A leucine sat near the middle of the site, on a helix it shared with two glutamates, an arginine and a pair of glutamines. That helix belonged to our target, a predicted bacterial nucleotidyltransferase, and the binder facing it was a nanobody.

The target sequence: MEIIDQIISVLEGVEGLKLAIIYGSAVTGTMRGDSDVDIAVLFNHVLDAEQKIELSRLLAQTLRRDVDLVDLAELSGTILKQILCKGRVVIKKDLQALANLYKRMIYNQTDMMPYVIRTLEQRQQRFING

The starting nanobody: QVQLVESGGGSVQAGGSLRLSCAASGQTVTLYFMGWFRQAPGKEREGVAALTIRFHIKYYADSVKGRFTVSLDNAKNTVYLQMNSLKPEDTALYYCAAVVSLLGWALGPEDYDYWGQGTQVTVSA

Folding the sequences together gives this model.
């Protein structure tokens, strides 16, 4: 039974949902029977804490596993890069929203740039601070 | 508190359709689920359909999938059950119910905090 199909079945009709991305062990095929499921979502609004708890519990009930739910609207830096680069998009209702997340990742990260720029910035910062 | 008022029950021939309504009124309590249960004479109350108020995630008992559709009018706090291709075994007292707690989100009756009085659906052969 494919965990991805279960996630899709819960989320496909959800109002306001633009994107859903699974990541972590569910994507790598190393998922154990008691492993948490890592899911990133993007809605047409930023989710508050209660909304995240509500949605994670709805998913957990269907999946019979704990769900770690994050809102892509609140993410930046390394975690956003990890999700976009290593995750699997399972709900893709707004391709422009997905493109904008990739643009944000590239703007805020230099992972596509040579190490030179990042190294120079780190060396400059270390020199200034001591 | 929440008051639940069902309407739309009645008698219909097999193969026919009915639409049940459940209006939620009263206090400004957050509703997490609204759903439909039914109880036929001599049987246990069973879940029929439910949906989450915020996300519109829908659940159906296997016996009604493809024939029944649950929906919500968010502005009116009213949930509907469209029942198509009705069979005599669908004959039951249909209850609307609501969940106001983040605990126990299932089709089981023990998870629901508020209940309506019920509306009778009778399907003739």
């Amino acid at each position: 039974m494919e965990i991805i199909d279960q996630i899709i079945s819960v989320l496909e009709g959800v109002e306001g949902l633009k994107l859903a991305i699974i990541y972590g062990s569910a994507v790598t095929g190393t998922m154990r029977g008691d492993s948490d499921v890592d899911i990133a979502v993007l809605f047409n609004h930023v989710l508050d804490a209660e909304q995240k708890i509500e949605l994670s519990r709805l998913l957990a009930q269907t999946l019979r596993r704990d769900v770690d739910l994050v809102d892509l609207a609140e993410l930046s830096g390394t975690i956003l890069k990890q999700i976009l680069c290593k995750g699997r998009v399972v709900i893709k209702k707004d391709l422009q929203a997905l493109a904008n997340l990739y643009k944000r990742m590239i703007y805020n990260q230099t992972d596509m740039m040579p190490y030179v720029i990042r190294t120079l910035e780190q060396r400059q910062q270390r020199f200034i601070n001591g | 508190q929440v008051q639940l008022v069902e309407s739309g029950g009645g008698s219909v021939q097999a193969g026919g359709s009915l639409r049940l309504s459940c209006a939620a009124s009263g206090q400004t309590v957050t509703l997490y689920f609204m759903g439909w249960f039914r109880q036929a004479p001599g049987k246990e109350r069973e879940g029929v359909a439910a949906l989450t108020i915020r996300f519109h995630i829908k659940y159906y008992a296997d016996s009604v999938k493809g024939r029944f559709t649950v929906s919500l009018d968010n502005a009116k706090n009213t949930v509907y059950l469209q029942m198509n291709s009705l069979k005599p075994e669908d004959t039951a007292l249909y209850y609307c119910a609501a969940v106001v707690s983040l605990l126990g989100w299932a089709l089981g009756p023990e998870d629901y905090d508020y209940w309506g009085q019920g509306t009778q659906v009778t399907v003739s052969a």

All the structures were computed, so every effect on binding is a prediction rather than a measurement. Numbering runs sequentially along each chain, not by an antibody scheme.

Our leucine was target L58, and at the start it touched binder F33, T52, I57 and W105, drawn from all three CDR loops. Each candidate was made from the best design so far, and its replacements were carried forward only if it improved on that design.

## Candidate 1: F55->N

Binder F55, in CDR2, nestled among target V14, F43, Q51, E54 and L55, and its backbone hydrogen-bonded to that of E15. When F55->N was applied, binding was predicted to weaken sharply. No reliable bound arrangement emerged. Probably a small, polar amide could not cover the greasy patch that the ring had covered.

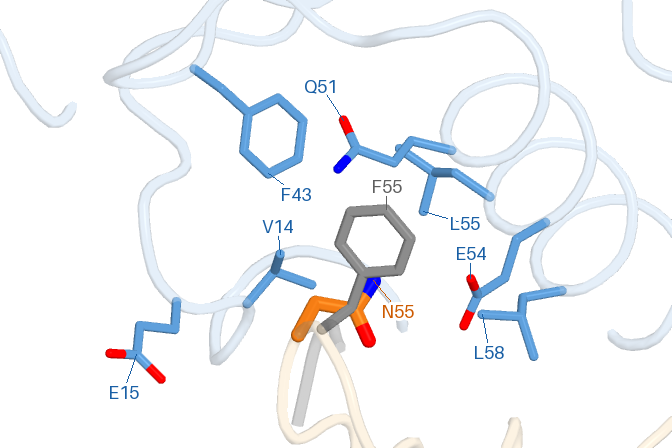
F55->N laid onto the earlier pose, with the old side chain gray, the new one orange, and target residues including V14, F43 and L55 blue. Only one of the repeated predictions is pictured each time, with dashes for its possible hydrogen bonds; some don't hold up in repeat predictions, and the text doesn't count them.

## Candidate 2: Y32->A/T52->V

Binder Y32 hydrogen-bonded to target E50 and leaned on E50 and E54, while binder T52 touched target L58. What Y32->A/T52->V did to predicted binding was weaken it greatly, leaving the nanobody's placement uncertain. Both positions lost a hydroxyl and one also lost a ring, so either replacement could have been responsible.

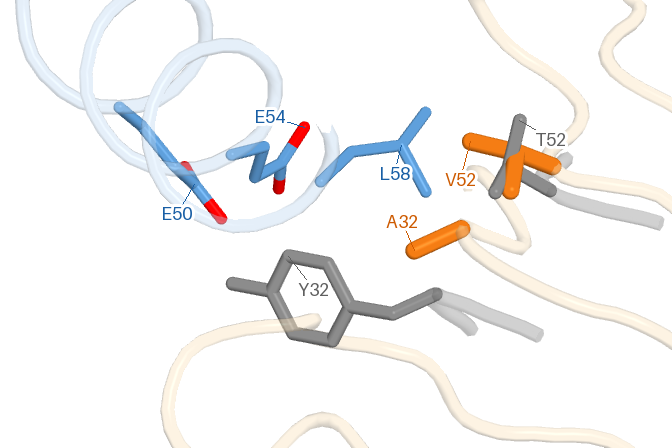
Y32->A/T52->V beside target E50, E54 and L58.

## Candidate 3: W105->G

Over in CDR3, binder W105 lay across target E54, R57 and L58, with a backbone hydrogen bond to Q61. The W105->G variant was modelled as a far weaker binder, with no convincing fit. Glycine presumably took away a broad contact surface and loosened the loop as well.

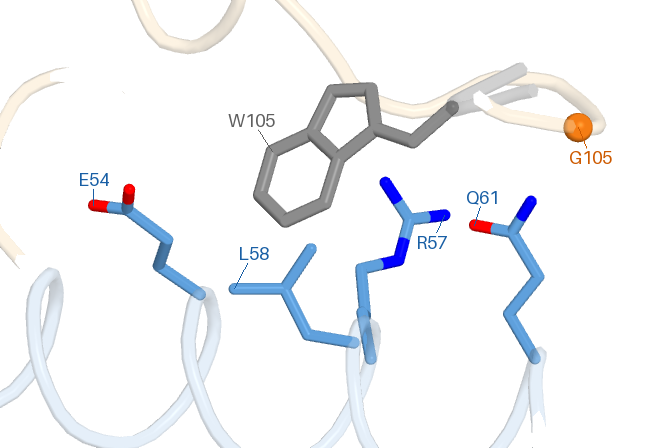
W105->G laid onto the earlier pose, with target E54, R57, L58 and Q61.

## Candidate 4: T52->S

This replacement removed one methyl group from binder T52, which rested against target L58. With T52->S applied, binding was predicted to strengthen, and this became the best design so far. Serine still touched the leucine. Binder F55 and Y59 now reached it too, and Y59 hydrogen-bonded to its backbone. Trimming one side chain seems to have let its neighbours settle closer.

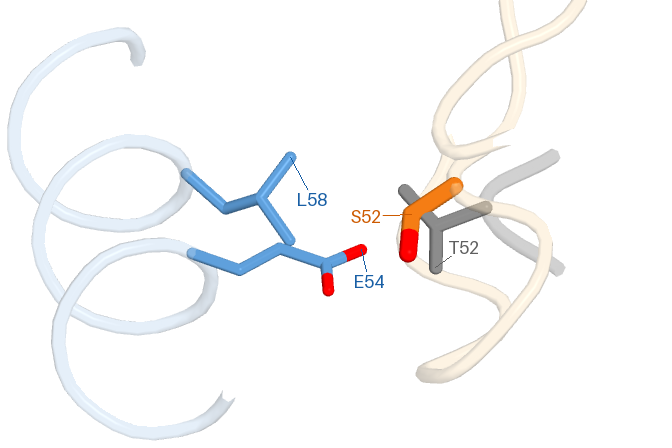
T52->S beside target E54 and L58.

## Candidate 5: S101->D

Binder S101, in CDR3, had no lasting contact with the target. What S101->D did to computed binding was leave it about as it was, so serine stayed. The aspartate only grazed target R57. The backbones of binder G104 and A106 gained hydrogen bonds to target Q61, but binder L102 lost its packing against target E54, as did W105 against target R57 and L58. Gains and losses may have cancelled.

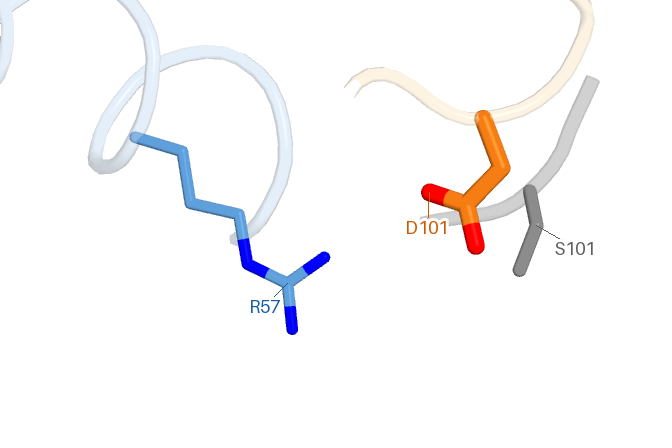
S101->D near target R57.

## Candidate 6: F55->L/L107->F

By now binder F55 touched target L58 as well as V14, F43, Q51, E54 and L55, while binder L107 had no regular partner. As a variant of the best design so far, F55->L/L107->F was predicted to bind far more weakly. Its contacts could not be trusted. Leucine may have filled the ring's space poorly, though the change at 107 could also have hurt.

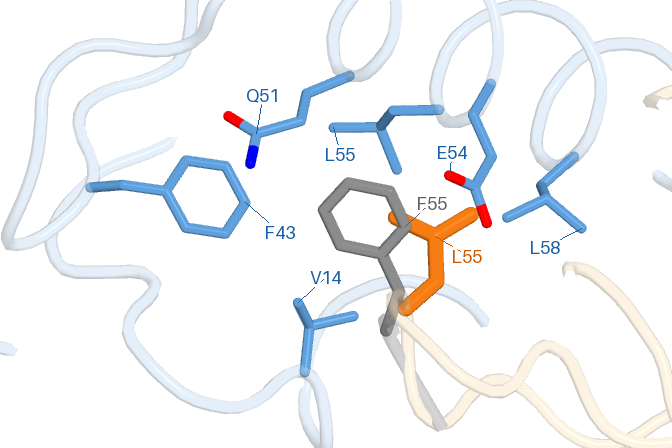
F55->L laid onto the earlier pose, among target V14, F43, L55 and L58.

## Candidate 7: T30->R

Binder T30, in CDR1, made no consistent contact. When T30->R was applied, binding was expected to remain essentially unchanged, and threonine was retained. Yet the arginine did form a salt bridge with target E54. Perhaps pairing those charges barely repaid the cost of drawing them out of water.

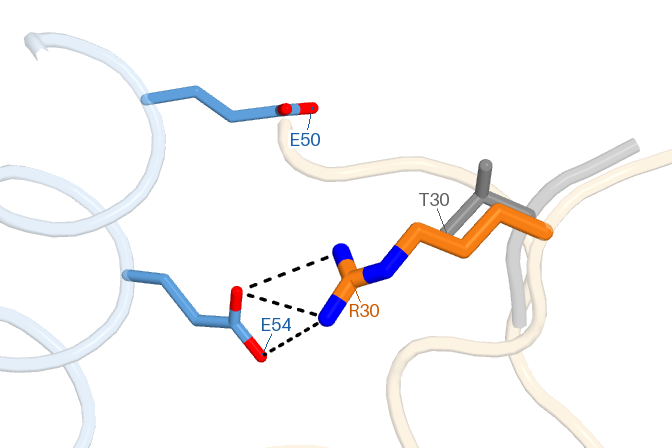
T30->R beside target E50 and E54.

## Candidate 8: S52->Y/F55->W/Y59->V/L103->D

Binder S52, F55 and Y59 all met target L58, with F55 also covering the greasy patch, and binder L103 brushed target R57. The predicted effect of S52->Y/F55->W/Y59->V/L103->D was to weaken binding severely. No dependable complex formed. Two larger side chains in CDR2 suggested crowding, but none of the four replacements could be singled out.

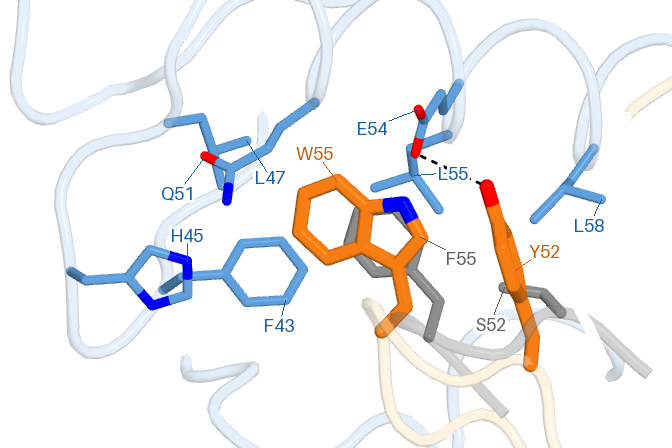
S52->Y/F55->W with target residues including F43, E54, L55 and L58.

## Candidate 9: Y32->D

Binder Y32 still hydrogen-bonded to target E50 and rested on E54. The Y32->D variant came out as a much weaker binder in the prediction, without a settled position. The likely trouble was twofold: the ring was gone, and a negative charge now faced two glutamates.

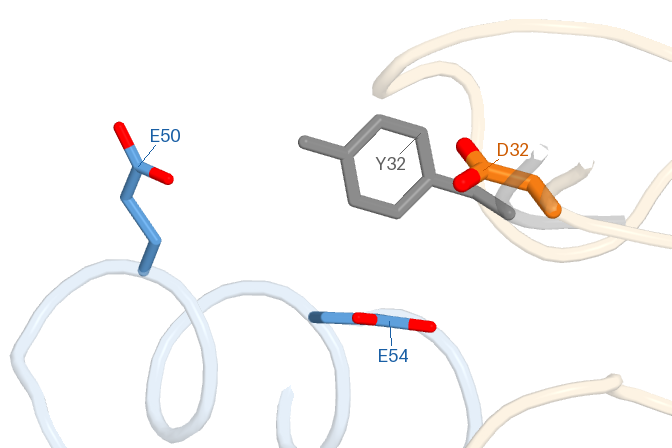
Y32->D beside target E50 and E54.

## Candidate 10: S52->I

Binder S52 sat against target L58. Once S52->I was applied, the modelled hold on the target weakened drastically, and no clear binding mode remained. You might expect isoleucine to suit a leucine partner, but there was probably too little room for its branched bulk.

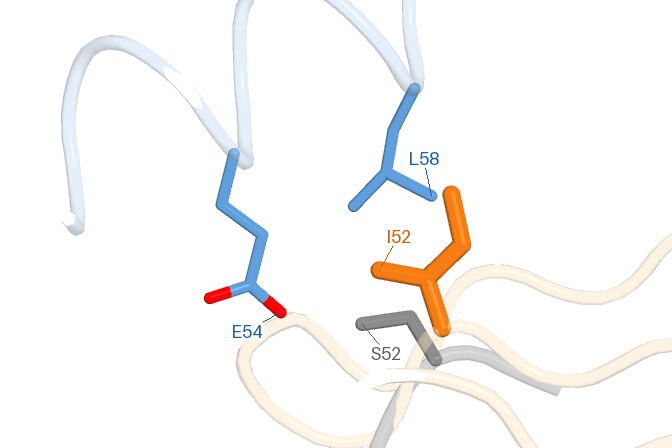
S52->I laid onto the earlier pose, with target E54 and L58.

## Candidate 11: S52->Y

Here the same binder serine, next to target L58, gave way to an aromatic ring. What S52->Y did to predicted binding was weaken it greatly. The nanobody could not be placed with any assurance. Tyrosine offered a hydroxyl too, though much farther out, which pointed to size as the problem.

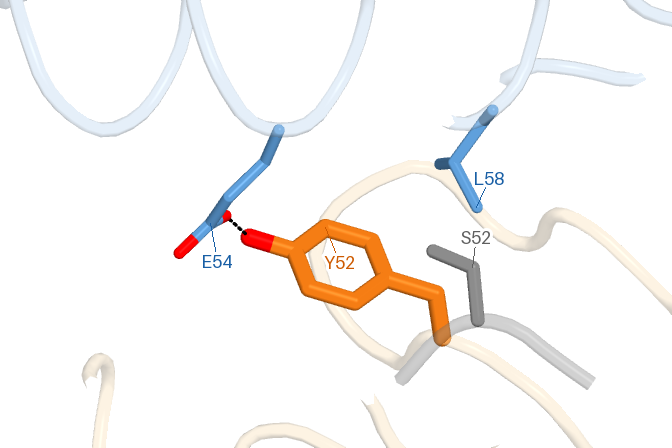
S52->Y beside target E54 and L58.

## Candidate 12: I53->P/H56->G

In CDR2, binder I53 had no stable target contact, and H56 by now only skimmed target E15. As a variant, I53->P/H56->G was a stronger predicted binder, and both replacements were carried forward. Neither new residue engaged the target steadily, although binder L102 gained a contact with the target's own I53. The contacts explained little here. Proline restricts a backbone and glycine permits unusual turns, so either or both may have favored the loop's bound shape.

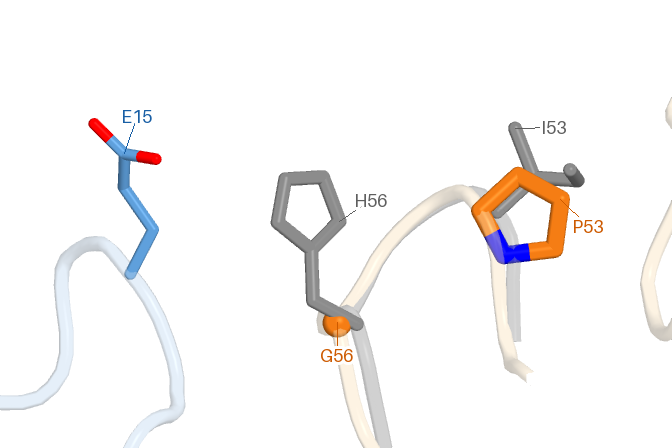
I53->P/H56->G with target E15.

## Candidate 13: S52->Y

With proline now next door, binder S52 still touched target L58. When S52->Y was applied in this setting, predicted binding again fell steeply, and no credible arrangement appeared. The altered loop apparently had no more room for a ring than before.

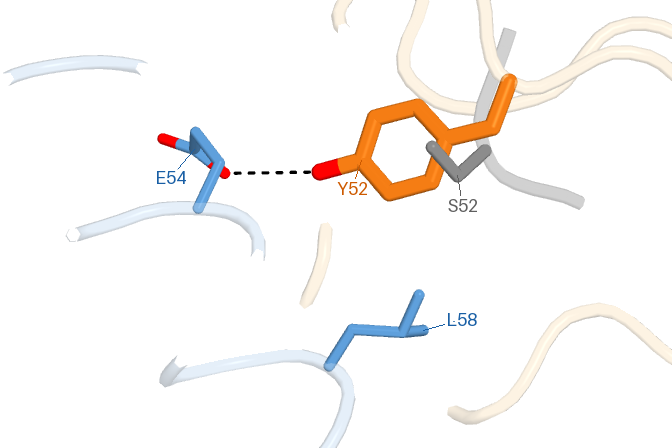
S52->Y shown with target E54 and L58.

## Candidate 14: Y32->F/R54->A/I57->M/Y59->V

Binder Y32 hydrogen-bonded to target E50, and binder R54 formed salt bridges with target E50 and E54. Binder I57 touched target V10, V14 and L58, while Y59 bonded to the backbone of target L58 and leaned on Q61. What Y32->F/R54->A/I57->M/Y59->V did to modelled binding was weaken it heavily, leaving no interface worth interpreting. Removing the groups behind those hydrogen bonds and salt bridges all at once was plausibly too much, but the individual costs stayed unknown.

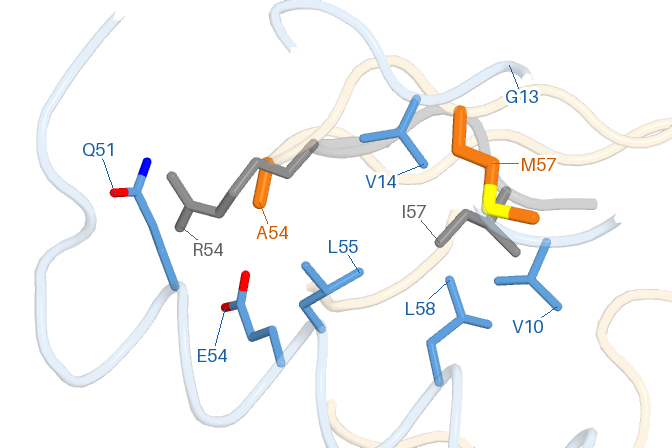
R54->A/I57->M with target residues including V10, V14, E54 and L58.

## Candidate 15: R54->Y/F55->Y/Y59->Q/L102->D

Binder R54 paired with the target's glutamates, F55 covered the greasy patch, and Y59 held the backbone of target L58. Binder L102 touched target I53 and E54, with a backbone hydrogen bond to R57. The R54->Y/F55->Y/Y59->Q/L102->D variant was computed to be a far weaker binder, and its orientation was unresolved. Losing a positive charge and adding a negative one near target E54 may have hurt, as might a hydroxyl in the greasy patch.

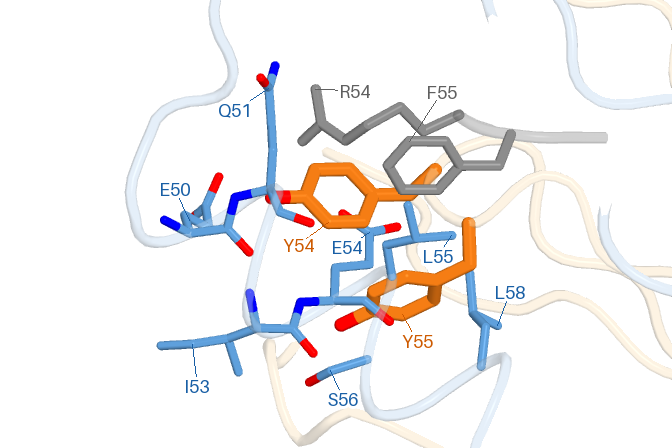
R54->Y/F55->Y laid onto the earlier pose, with target residues including E50, Q51, E54 and L55.

## Candidate 16: V99->T/L103->V/G104->D/D113->A

Binder V99, L103, G104 and D113 all lay in CDR3, and none kept up a contact with the target. When V99->T/L103->V/G104->D/D113->A was applied, binding was predicted to strengthen, and all four were kept.

Binder D104 formed a salt bridge with target R57, against which binder L102 now packed. The backbones of binder V103 and A106 hydrogen-bonded to target Q61, and binder F55 regained its backbone bond to target E15. In exchange, target E50 lost its salt bridge with binder R54 and its packing with Y32, and binder Y59 came off target Q61. A better fit around target R57 and Q61 was a reasonable explanation, though no single replacement could claim the credit.

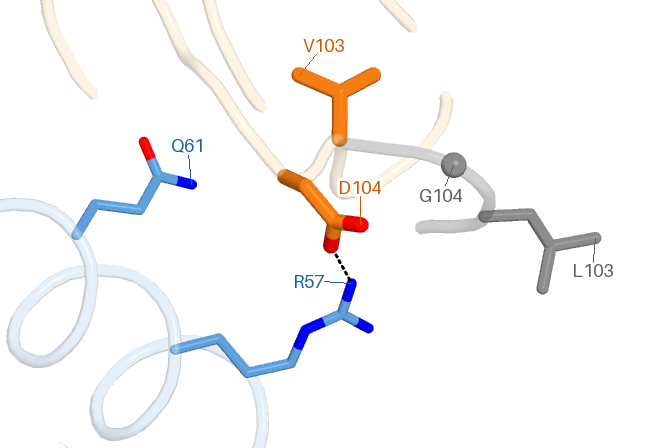
L103->V/G104->D with target R57 and Q61, the old binder laid onto the new pose.

## What the predictions favored

Candidate 16 was the best design overall, carrying T52->S/I53->P/H56->G/V99->T/L103->V/G104->D/D113->A. It was predicted to bind far better than the start, with moderate confidence in the modelled interface.

Its sequence: QVQLVESGGGSVQAGGSLRLSCAASGQTVTLYFMGWFRQAPGKEREGVAALSPRFGIKYYADSVKGRFTVSLDNAKNTVYLQMNSLKPEDTALYYCAATVSLVDWALGPEDYAYWGQGTQVTVSA

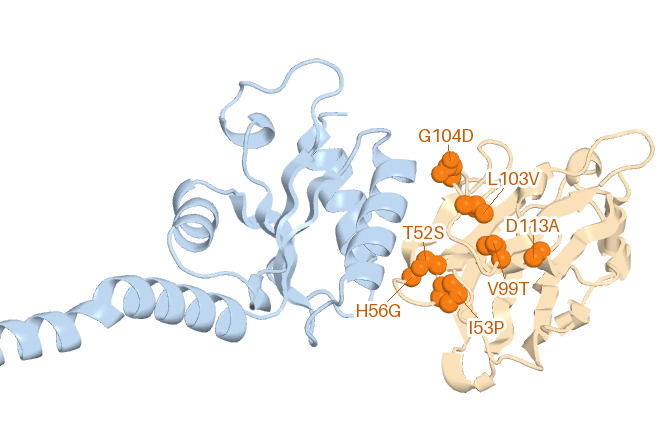
The whole final complex, with the target pale blue, the binder pale orange, and side chains that differ from the start as orange spheres.

So what did this target want? The predictions favored a close fit around its L58, supplied by binder F33, S52, F55, I57 and Y59. They favored a small side chain at binder position 52, where serine beat threonine, and phenylalanine at 55, against target V14, F43 and L55. Every candidate that replaced that phenylalanine fared far worse, although only asparagine was tried alone.

Facing target E50 and E54, the favored designs kept binder Y32 and the positive R54. Facing target R57 and Q61, the best offered a hydrophobic L102, an acidic D104 and backbone hydrogen bonds from CDR3. Proline at binder 53 and glycine at 56 helped as a pair, possibly through loop shape.

The predictions argued against bulk at binder 52, aspartate at 32 and glycine at 105, though W105 was no longer among the final design's main contacts. They also gave no reason to add a salt bridge for its own sake, since arginine at binder 30 made one and brought no clear gain.